User: How can a nanobody hold on to a largely helical site where nonpolar side chains lie among acidic and basic ones? The target is a PadR family transcriptional regulator from Gluconacetobacter.

Target sequence: MDSNLVQFKKGVLELCVLALLARSDSYGYDIASRLSAAIDMGEGTIYPLMRRMQKDGLVSTYLVESSSGPPRKYYRLTEGGRKNLNDQKSAWTDFTRAVAAILDLDLEKTS

Starting nanobody: EVQLVESGGGLVQPGGSLRLSCAASGFPISFYFMGWFRQAPGQEREFVAAINIDERNIDYSDSAEGRFTISRDNAKNTVYLQMNSLKPEDTGVYFCARAFWFLLAYHPTVWGQGTQVTVSS

Here is the predicted structure of the unmutated complex.
């Protein structure tokens, strides 16, 4: 996969992580597993991304005890993260609508 | 009403320093990426610096790195830009912005009115 495509996917991945966490706090493995399946991005990309999102203040983490291994790291959306998600969703919607119109990618024309 | 008001600009000789302030009202800056942009006459606004929500990640343009320092005081709802070793190329109107991060870039959603910085020998 080209490095340009990887950078594009990384930009969109952040939006996806925020959206998942807006629905519920999630175990890091579950986030990585869902995104790998949906977007075909390696877990080696997803975990560094989530670490940067934590440093940026978009998400926070906490540990939950596990009977079958080490404590699980859960991710939670912060208030700043929620506001950034709303702006990202709006920008993504406007961008993709504009691109689709230019590329004539409307799946259903009027009729 | 959401507003950003910049101050601290002025005329300074090359090598000098200025400290810009940006007072925010109508929202808490603690929930947002905040940044500074600048615009020289006839040019597009260009990124100068941004500070993340948690202050642990700060980004500078190549021209600002090492000379400028962005900071914030959430209690005063104010963002600062300390500019040292100023050069004539730094001349322009400096805008404070509330922004979000997306697709590897900062996207301003609220702009201040700007403050003029002039570096002239």
């Amino acid at each position: 996969m080209d490095s340009n495509l990887v950078q594009f996917k990384k930009g969109v991945l952040e939006l996806c992580v925020l959206a998942l966490l807006a629905r519920s706090d999630s175990y890091g493995y579950d986030i990585a597993s869902r995104l790998s399946a949906a977007i075909d991005m390696g877990e080696g990309t997803i975990y560094p991304l989530m670490r940067r999102m934590q440093k940026d203040g978009l998400v926070s983490t906490y540990l939950v005890e596990s009977s079958s291994g080490p404590p699980r790291k859960y991710y939670r959306l912060t208030e700043g993260g929620r506001k950034n998600l709303n702006d990202q969703k709006s920008a993504w919607t406007d961008f993709t609508r504009a691109v689709a119109a230019i590329l004539d990618l409307d799946l259903e024309k009027t009729s | 009403e959401v507003q950003l008001v910049e101050s601290g600009g002025g005329l300074v000789q090359p090598g000098g320093s200025l400290r810009l302030s940006c007072a925010a009202s109508g929202f808490p800056i603690s929930f947002y990426f905040m940044g500074w942009f600048r615009q020289a006459p006839g040019q597009e606004r260009e990124f100068v610096a941004a500070i993340n929500i948690d202050e642990r990640n700060i980004d500078y343009s190549d021209s600002a790195e090492g000379r400028f320092t962005i900071s914030r005081d959430n209690a005063k709802n104010t963002v600062y830009l300390q500019m040292n070793s100023l050069k004539p190329e730094d001349t322009g109107v400096y805008f404070c912005a509330r922004a979000f991060w997306f697709l590897l870039a900062y996207h301003p959603t609220v702009w201040g009115q700007g403050t003029q910085v002039t570096v002239s020998s």

Advisor: It has to cover nonpolar surface while leaving charged groups either a partner or access to water. All structures and binding effects here are computational predictions, which only experiments could confirm.

User: What does changing the binder's asparagine 52 to aspartate do?

Advisor: It is predicted to destabilize the complex greatly. In CDR2, Asn52 hydrogen-bonds to the target's Lys55 backbone and to Asp56. The variant has no reliable pose, but aspartate probably suffers from losing a hydrogen-bond donor and placing one acid beside another. The starting design remains the incumbent, the best so far, on which each replacement is made.

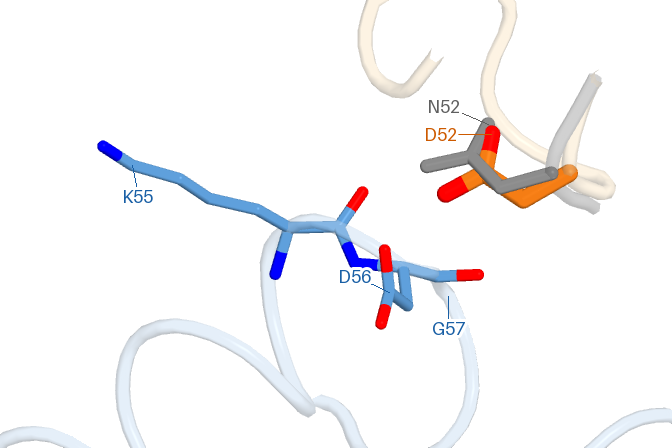
Asparagine 52 to aspartate, overlaid on the earlier pose near target Lys55, Asp56 and Gly57, with the old side chain gray, the new one orange and target residues blue. Dashes in these pictures mark polar contacts in a single prediction; the text counts only contacts that most of the models share.

User: And leucine 104 to aspartate?

Advisor: This replacement is predicted to destabilize the complex and is dropped. Leu104 in CDR3 rests against the target's Gln7. The variant cannot be placed with confidence, though a shorter, charged side chain would plausibly pack less well.

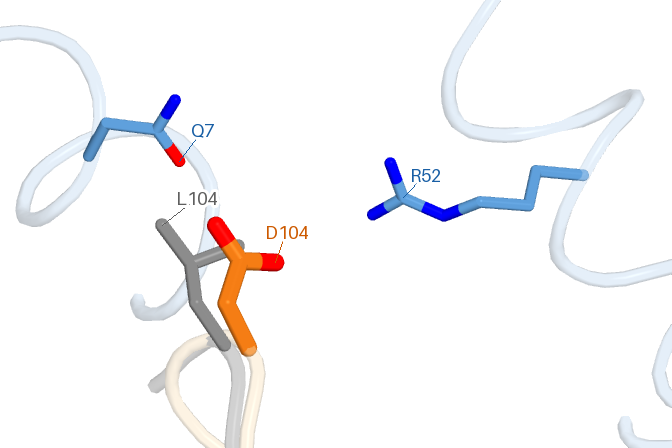
Leucine 104 to aspartate, with target Gln7 and Arg52.

User: What about phenylalanine 100 to histidine?

Advisor: A large destabilization is predicted, so Phe100 stays. This CDR3 ring lies on a target helix, across Asp87, Gln88 and Ala91. Histidine yields no dependable pose, and its smaller, more polar ring may cover that surface poorly.

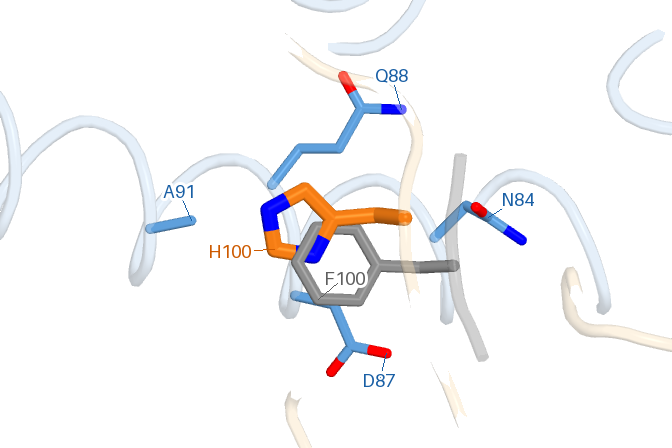
Phenylalanine 100 to histidine, with target Asn84, Asp87, Gln88 and Ala91.

User: How does isoleucine 53 to asparagine fare?

Advisor: It is predicted to destabilize the complex severely and is set aside. Ile53 in CDR2 sits against the target's Gly80, where the lack of a side chain lets a nonpolar group approach the helix backbone. An amide may be costly to bury there, although the variant's placement is uncertain.

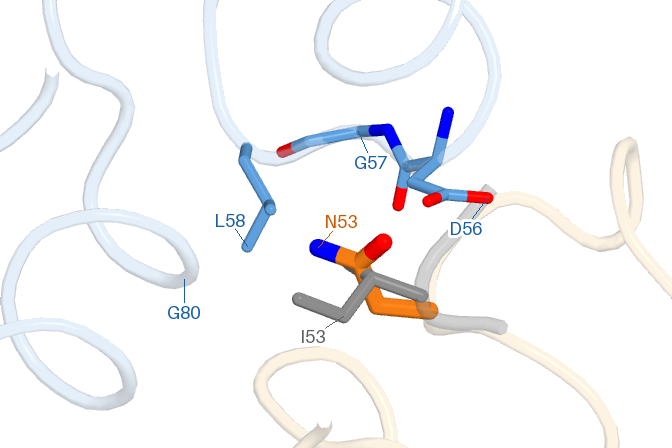
Isoleucine 53 to asparagine, overlaid on the earlier pose near target Asp56, Gly57, Leu58 and Gly80.

User: What happens with tyrosine 32 to tryptophan?

Advisor: The complex is predicted to be strongly destabilized, and the starting design stands. Tyr32 in CDR1 leans on the target's Lys83. The larger ring may not fit, but no trustworthy pose is available to show this.

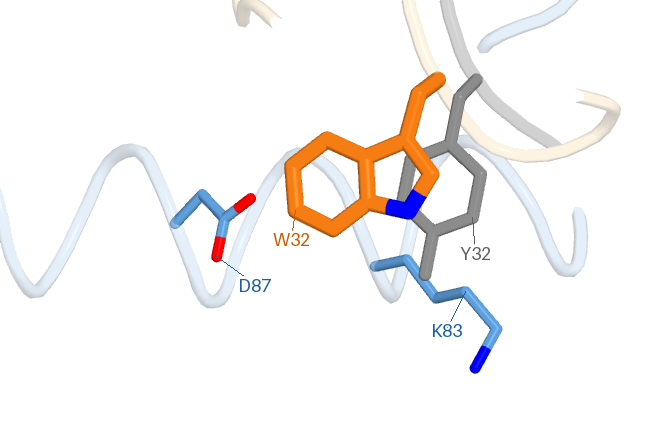
Tyrosine 32 to tryptophan, with target Lys83 and Asp87.

User: And phenylalanine 31 to aspartate?

Advisor: This variant is predicted to stabilize the complex and becomes the incumbent. Phe31 in CDR1 touches the target's Glu79, Gly80 and Lys83. Aspartate still lies against Lys83 and adds a salt bridge to it, which seems to outweigh the nearby negative charge of Glu79. The binder's Ile53 also gains contact with target Gly57.

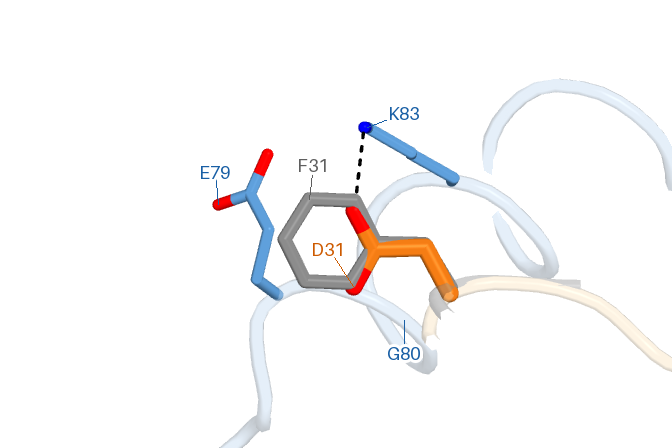
Phenylalanine 31 to aspartate, with target Glu79, Gly80 and Lys83.

User: With Asp31 in the binder, what does aspartate 54 to asparagine do?

Advisor: Predicted stability is about the same, so the incumbent stays. Both versions of this CDR2 residue touch the target's Gly57, and asparagine adds hydrogen bonds to the backbone of target Gln54 and Lys55. These may only repay the bonds to water that they displace.

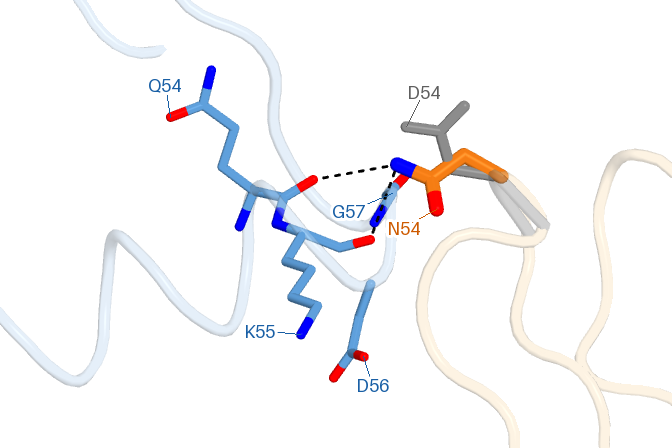
Aspartate 54 to asparagine in the binder, with target Gln54, Lys55, Asp56 and Gly57.

User: What about asparagine 52 to glutamine?

Advisor: Glutamine is predicted to destabilize the complex greatly and is not kept. The incumbent's Asn52 bonds to the target's Lys55 backbone and nestles against Asp56. The variant has no clear binding geometry, but since the amide is retained, the extra length is the likely problem.

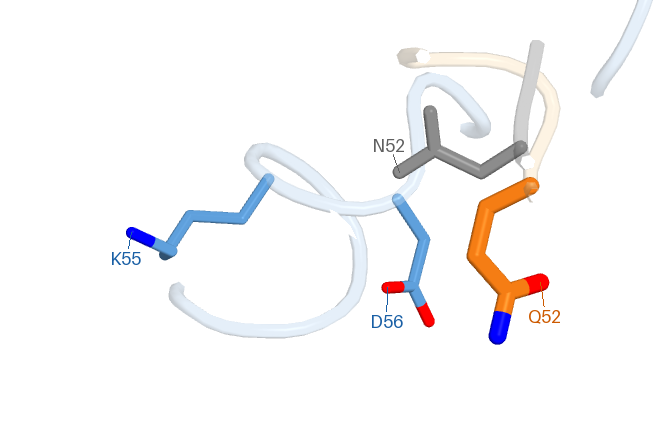
Asparagine 52 to glutamine, with target Lys55 and Asp56.

User: And phenylalanine 33 to serine?

Advisor: The prediction is a sharply destabilized complex, so Phe33 remains. Its ring, in CDR1, contacts the target's Asp56 and Leu58. Serine gives no reliable pose, perhaps because so small and polar a residue leaves a gap.

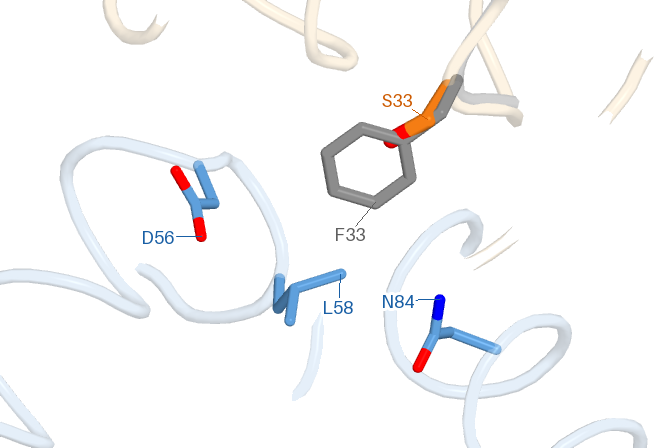
Phenylalanine 33 to serine, with target Asp56, Leu58 and Asn84.

User: How about phenylalanine 33 to leucine?

Advisor: It is predicted to leave stability essentially unchanged, and the incumbent holds. Leucine makes no lasting target contact. The binder's Asn52 loses its hydrogen bond to target Lys55, and its Trp101 loses those to target Glu14 and Asn84. In possible compensation, binder Asp31 reaches target Gly80, and binder Leu103 reaches target Phe8 and Trp92.

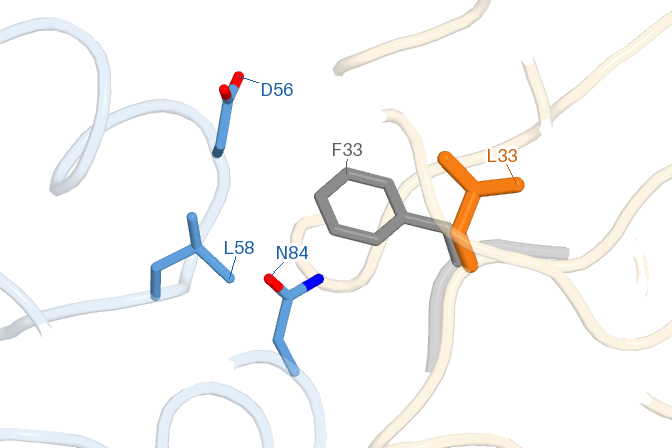
Phenylalanine 33 to leucine, with target Asp56, Leu58 and Asn84.

User: And phenylalanine 33 to methionine?

Advisor: This is predicted to be roughly neutral and is not adopted. Methionine also lacks a persistent target contact. Binder Asp31 gains contact with target Gly80, while binder Asn52, Ile53 and Trp101 lose hydrogen bonds to target Lys55, Asp56 and Glu14, respectively. Taken with serine and leucine, this suggests that nonpolar bulk matters more here than the ring's particular contacts.

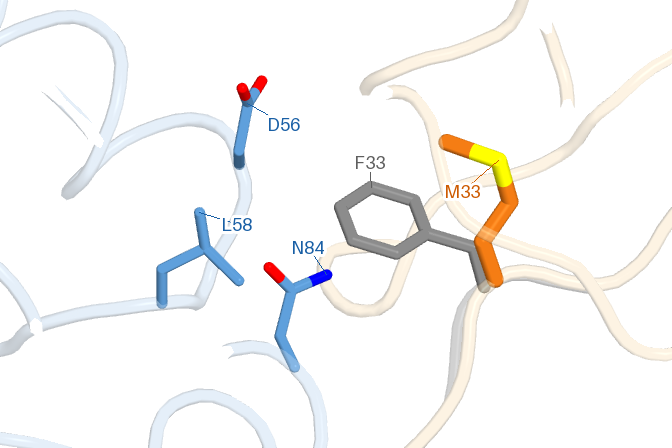
Phenylalanine 33 to methionine, with target Asp56, Leu58 and Asn84.

User: What does alanine 99 to leucine do?

Advisor: It is predicted to stabilize the complex, so Leu99 joins Asp31 in the incumbent. Neither alanine nor leucine at this CDR3 position consistently touches the target, so the contacts do not explain the gain. Leucine might support the loop from within the nanobody.

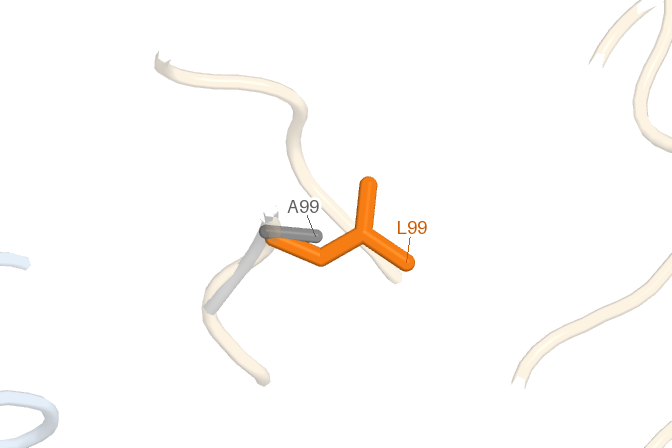
Alanine 99 to leucine, with no target residue near enough to be drawn.

User: What about asparagine 52 to serine?

Advisor: Serine is predicted to stabilize the complex and is carried forward. It stays against the target's Asp56 but gives up asparagine's hydrogen bonds to that residue and to the Lys55 backbone, while binder Asn57 gains contact with target Lys55. Given the aspartate and glutamine results, being small and uncharged appears to matter more here than making those bonds.

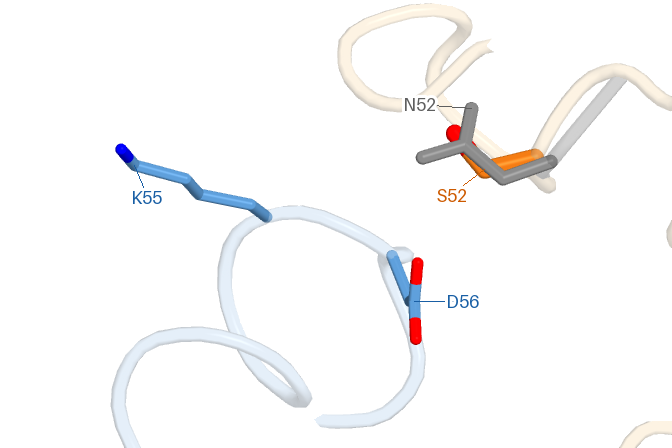
Asparagine 52 to serine, with target Lys55 and Asp56.

User: How does tryptophan 101 to arginine fare?

Advisor: Little change in stability is predicted, and Trp101 stays. This CDR3 residue hydrogen-bonds to target Glu14, lies against target Arg52, and bonds through its own backbone to target Asn84 and Gln88. Arginine forms salt bridges with target Glu14 and Asp56, but brings positive charge near Arg52 and keeps only the Gln88 backbone bond. Binder Phe102 also loses contact with target Leu15. The gains and losses seem to cancel.

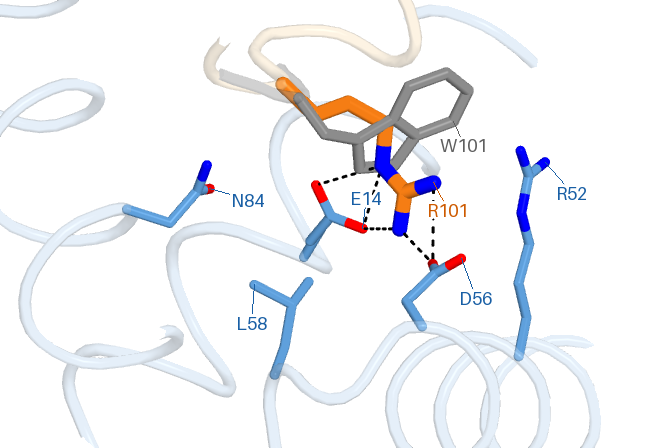
Tryptophan 101 to arginine, with target Glu14, Arg52, Asp56, Leu58 and Asn84.

User: And aspartate 31 to arginine?

Advisor: The replacement is predicted to destabilize the complex greatly and is discarded. No pose is dependable, but arginine cannot keep aspartate's salt bridge to the target's Lys83 and may repel it. Aspartate's advantage over both phenylalanine and arginine suggests that this position responds more to Lys83 than to the target's Glu79.

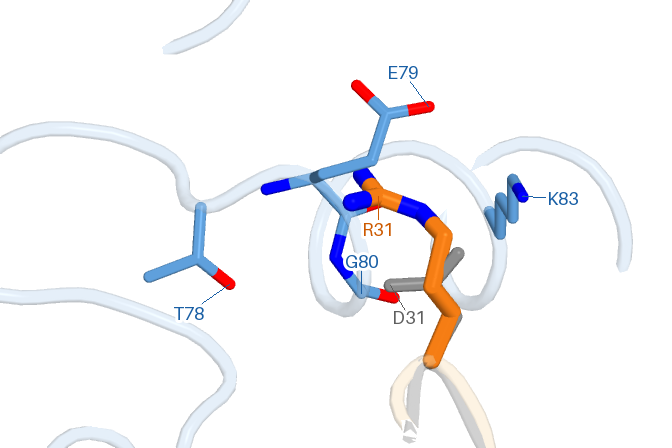
Aspartate 31 to arginine, overlaid on the earlier pose near target Thr78, Glu79, Gly80 and Lys83.

User: What happens with arginine 56 to tyrosine?

Advisor: The complex is predicted to be about as stable as before, so the incumbent is retained. The binder's Arg56, in CDR2, lies along target Lys55 and hydrogen-bonds to the backbone of target Gln54. Tyrosine keeps the packing without the bond, which suggests that the bond adds little.

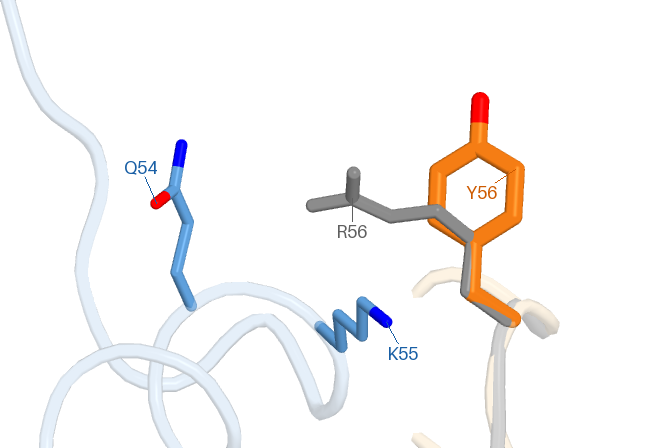
Arginine 56 to tyrosine, with target Gln54 and Lys55.

User: And leucine 103 to isoleucine?

Advisor: Isoleucine is predicted to destabilize the complex, so leucine remains. In CDR3, Leu103 fits against the target's Phe8, Gly11 and Val12. Isoleucine keeps the first two but misses Val12, and binder Leu104 loses contact with target Gly11. Branching closer to the backbone probably matches this helix less well.

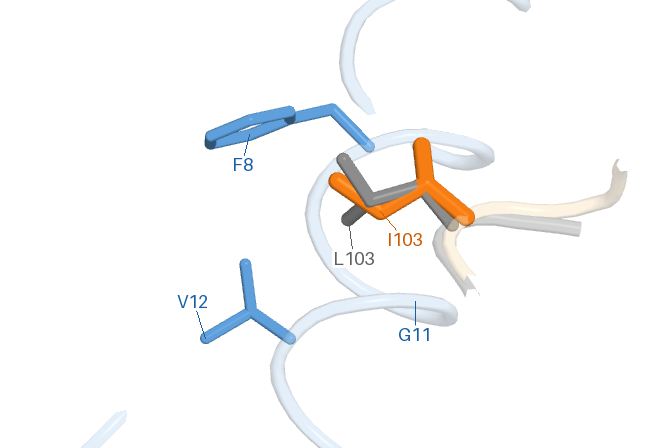
Leucine 103 to isoleucine, with target Phe8, Gly11 and Val12.

User: Which design is best overall?

Advisor: It combines phenylalanine 31 to aspartate, alanine 99 to leucine and asparagine 52 to serine. Together they are predicted to stabilize the complex greatly relative to the start, and the interface is modelled with confidence.

Final nanobody: EVQLVESGGGLVQPGGSLRLSCAASGFPISDYFMGWFRQAPGQEREFVAAISIDERNIDYSDSAEGRFTISRDNAKNTVYLQMNSLKPEDTGVYFCARLFWFLLAYHPTVWGQGTQVTVSS

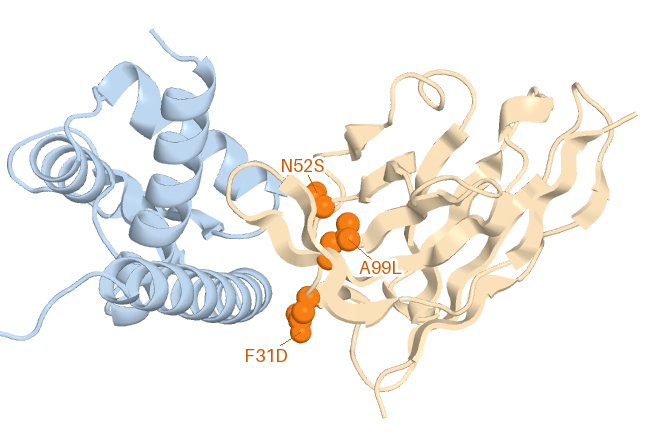
The whole final complex, with the target pale blue, the binder pale orange and the side chains that differ from the start as orange spheres.

User: What does this target want from a binder?

Advisor: The predictions favor aromatic and nonpolar CDR3 residues against the target's helices. Binder Phe100 covers target Asp87, Gln88 and Ala91, while binder Leu103 and Leu104 cover the helix face from target Gln7 to Val12. Binder Phe102 contacts target Leu15, Gln88, Ala91 and Trp92, though no variant tests it. Within the same loop, position 101 accepts tryptophan or arginine, and leucine is preferred to alanine at 99.

In the binder's CDR1, they favor an acid at 31 to pair with target Lys83, tyrosine over tryptophan at 32, and a sizeable nonpolar residue at 33. In CDR2, they favor a small, neutral residue at 52 beside target Asp56, and isoleucine over asparagine at 53, with some latitude at 54 and 56.

They argue against positive charge at binder position 31, serine at 33, an acid or a longer side chain at 52, more polar replacements at 53, 100 and 104, and altered branching at 103. Extra hydrogen bonds or salt bridges do not by themselves ensure a predicted gain, since their worth appears to depend on nearby charges and on what is given up to make them.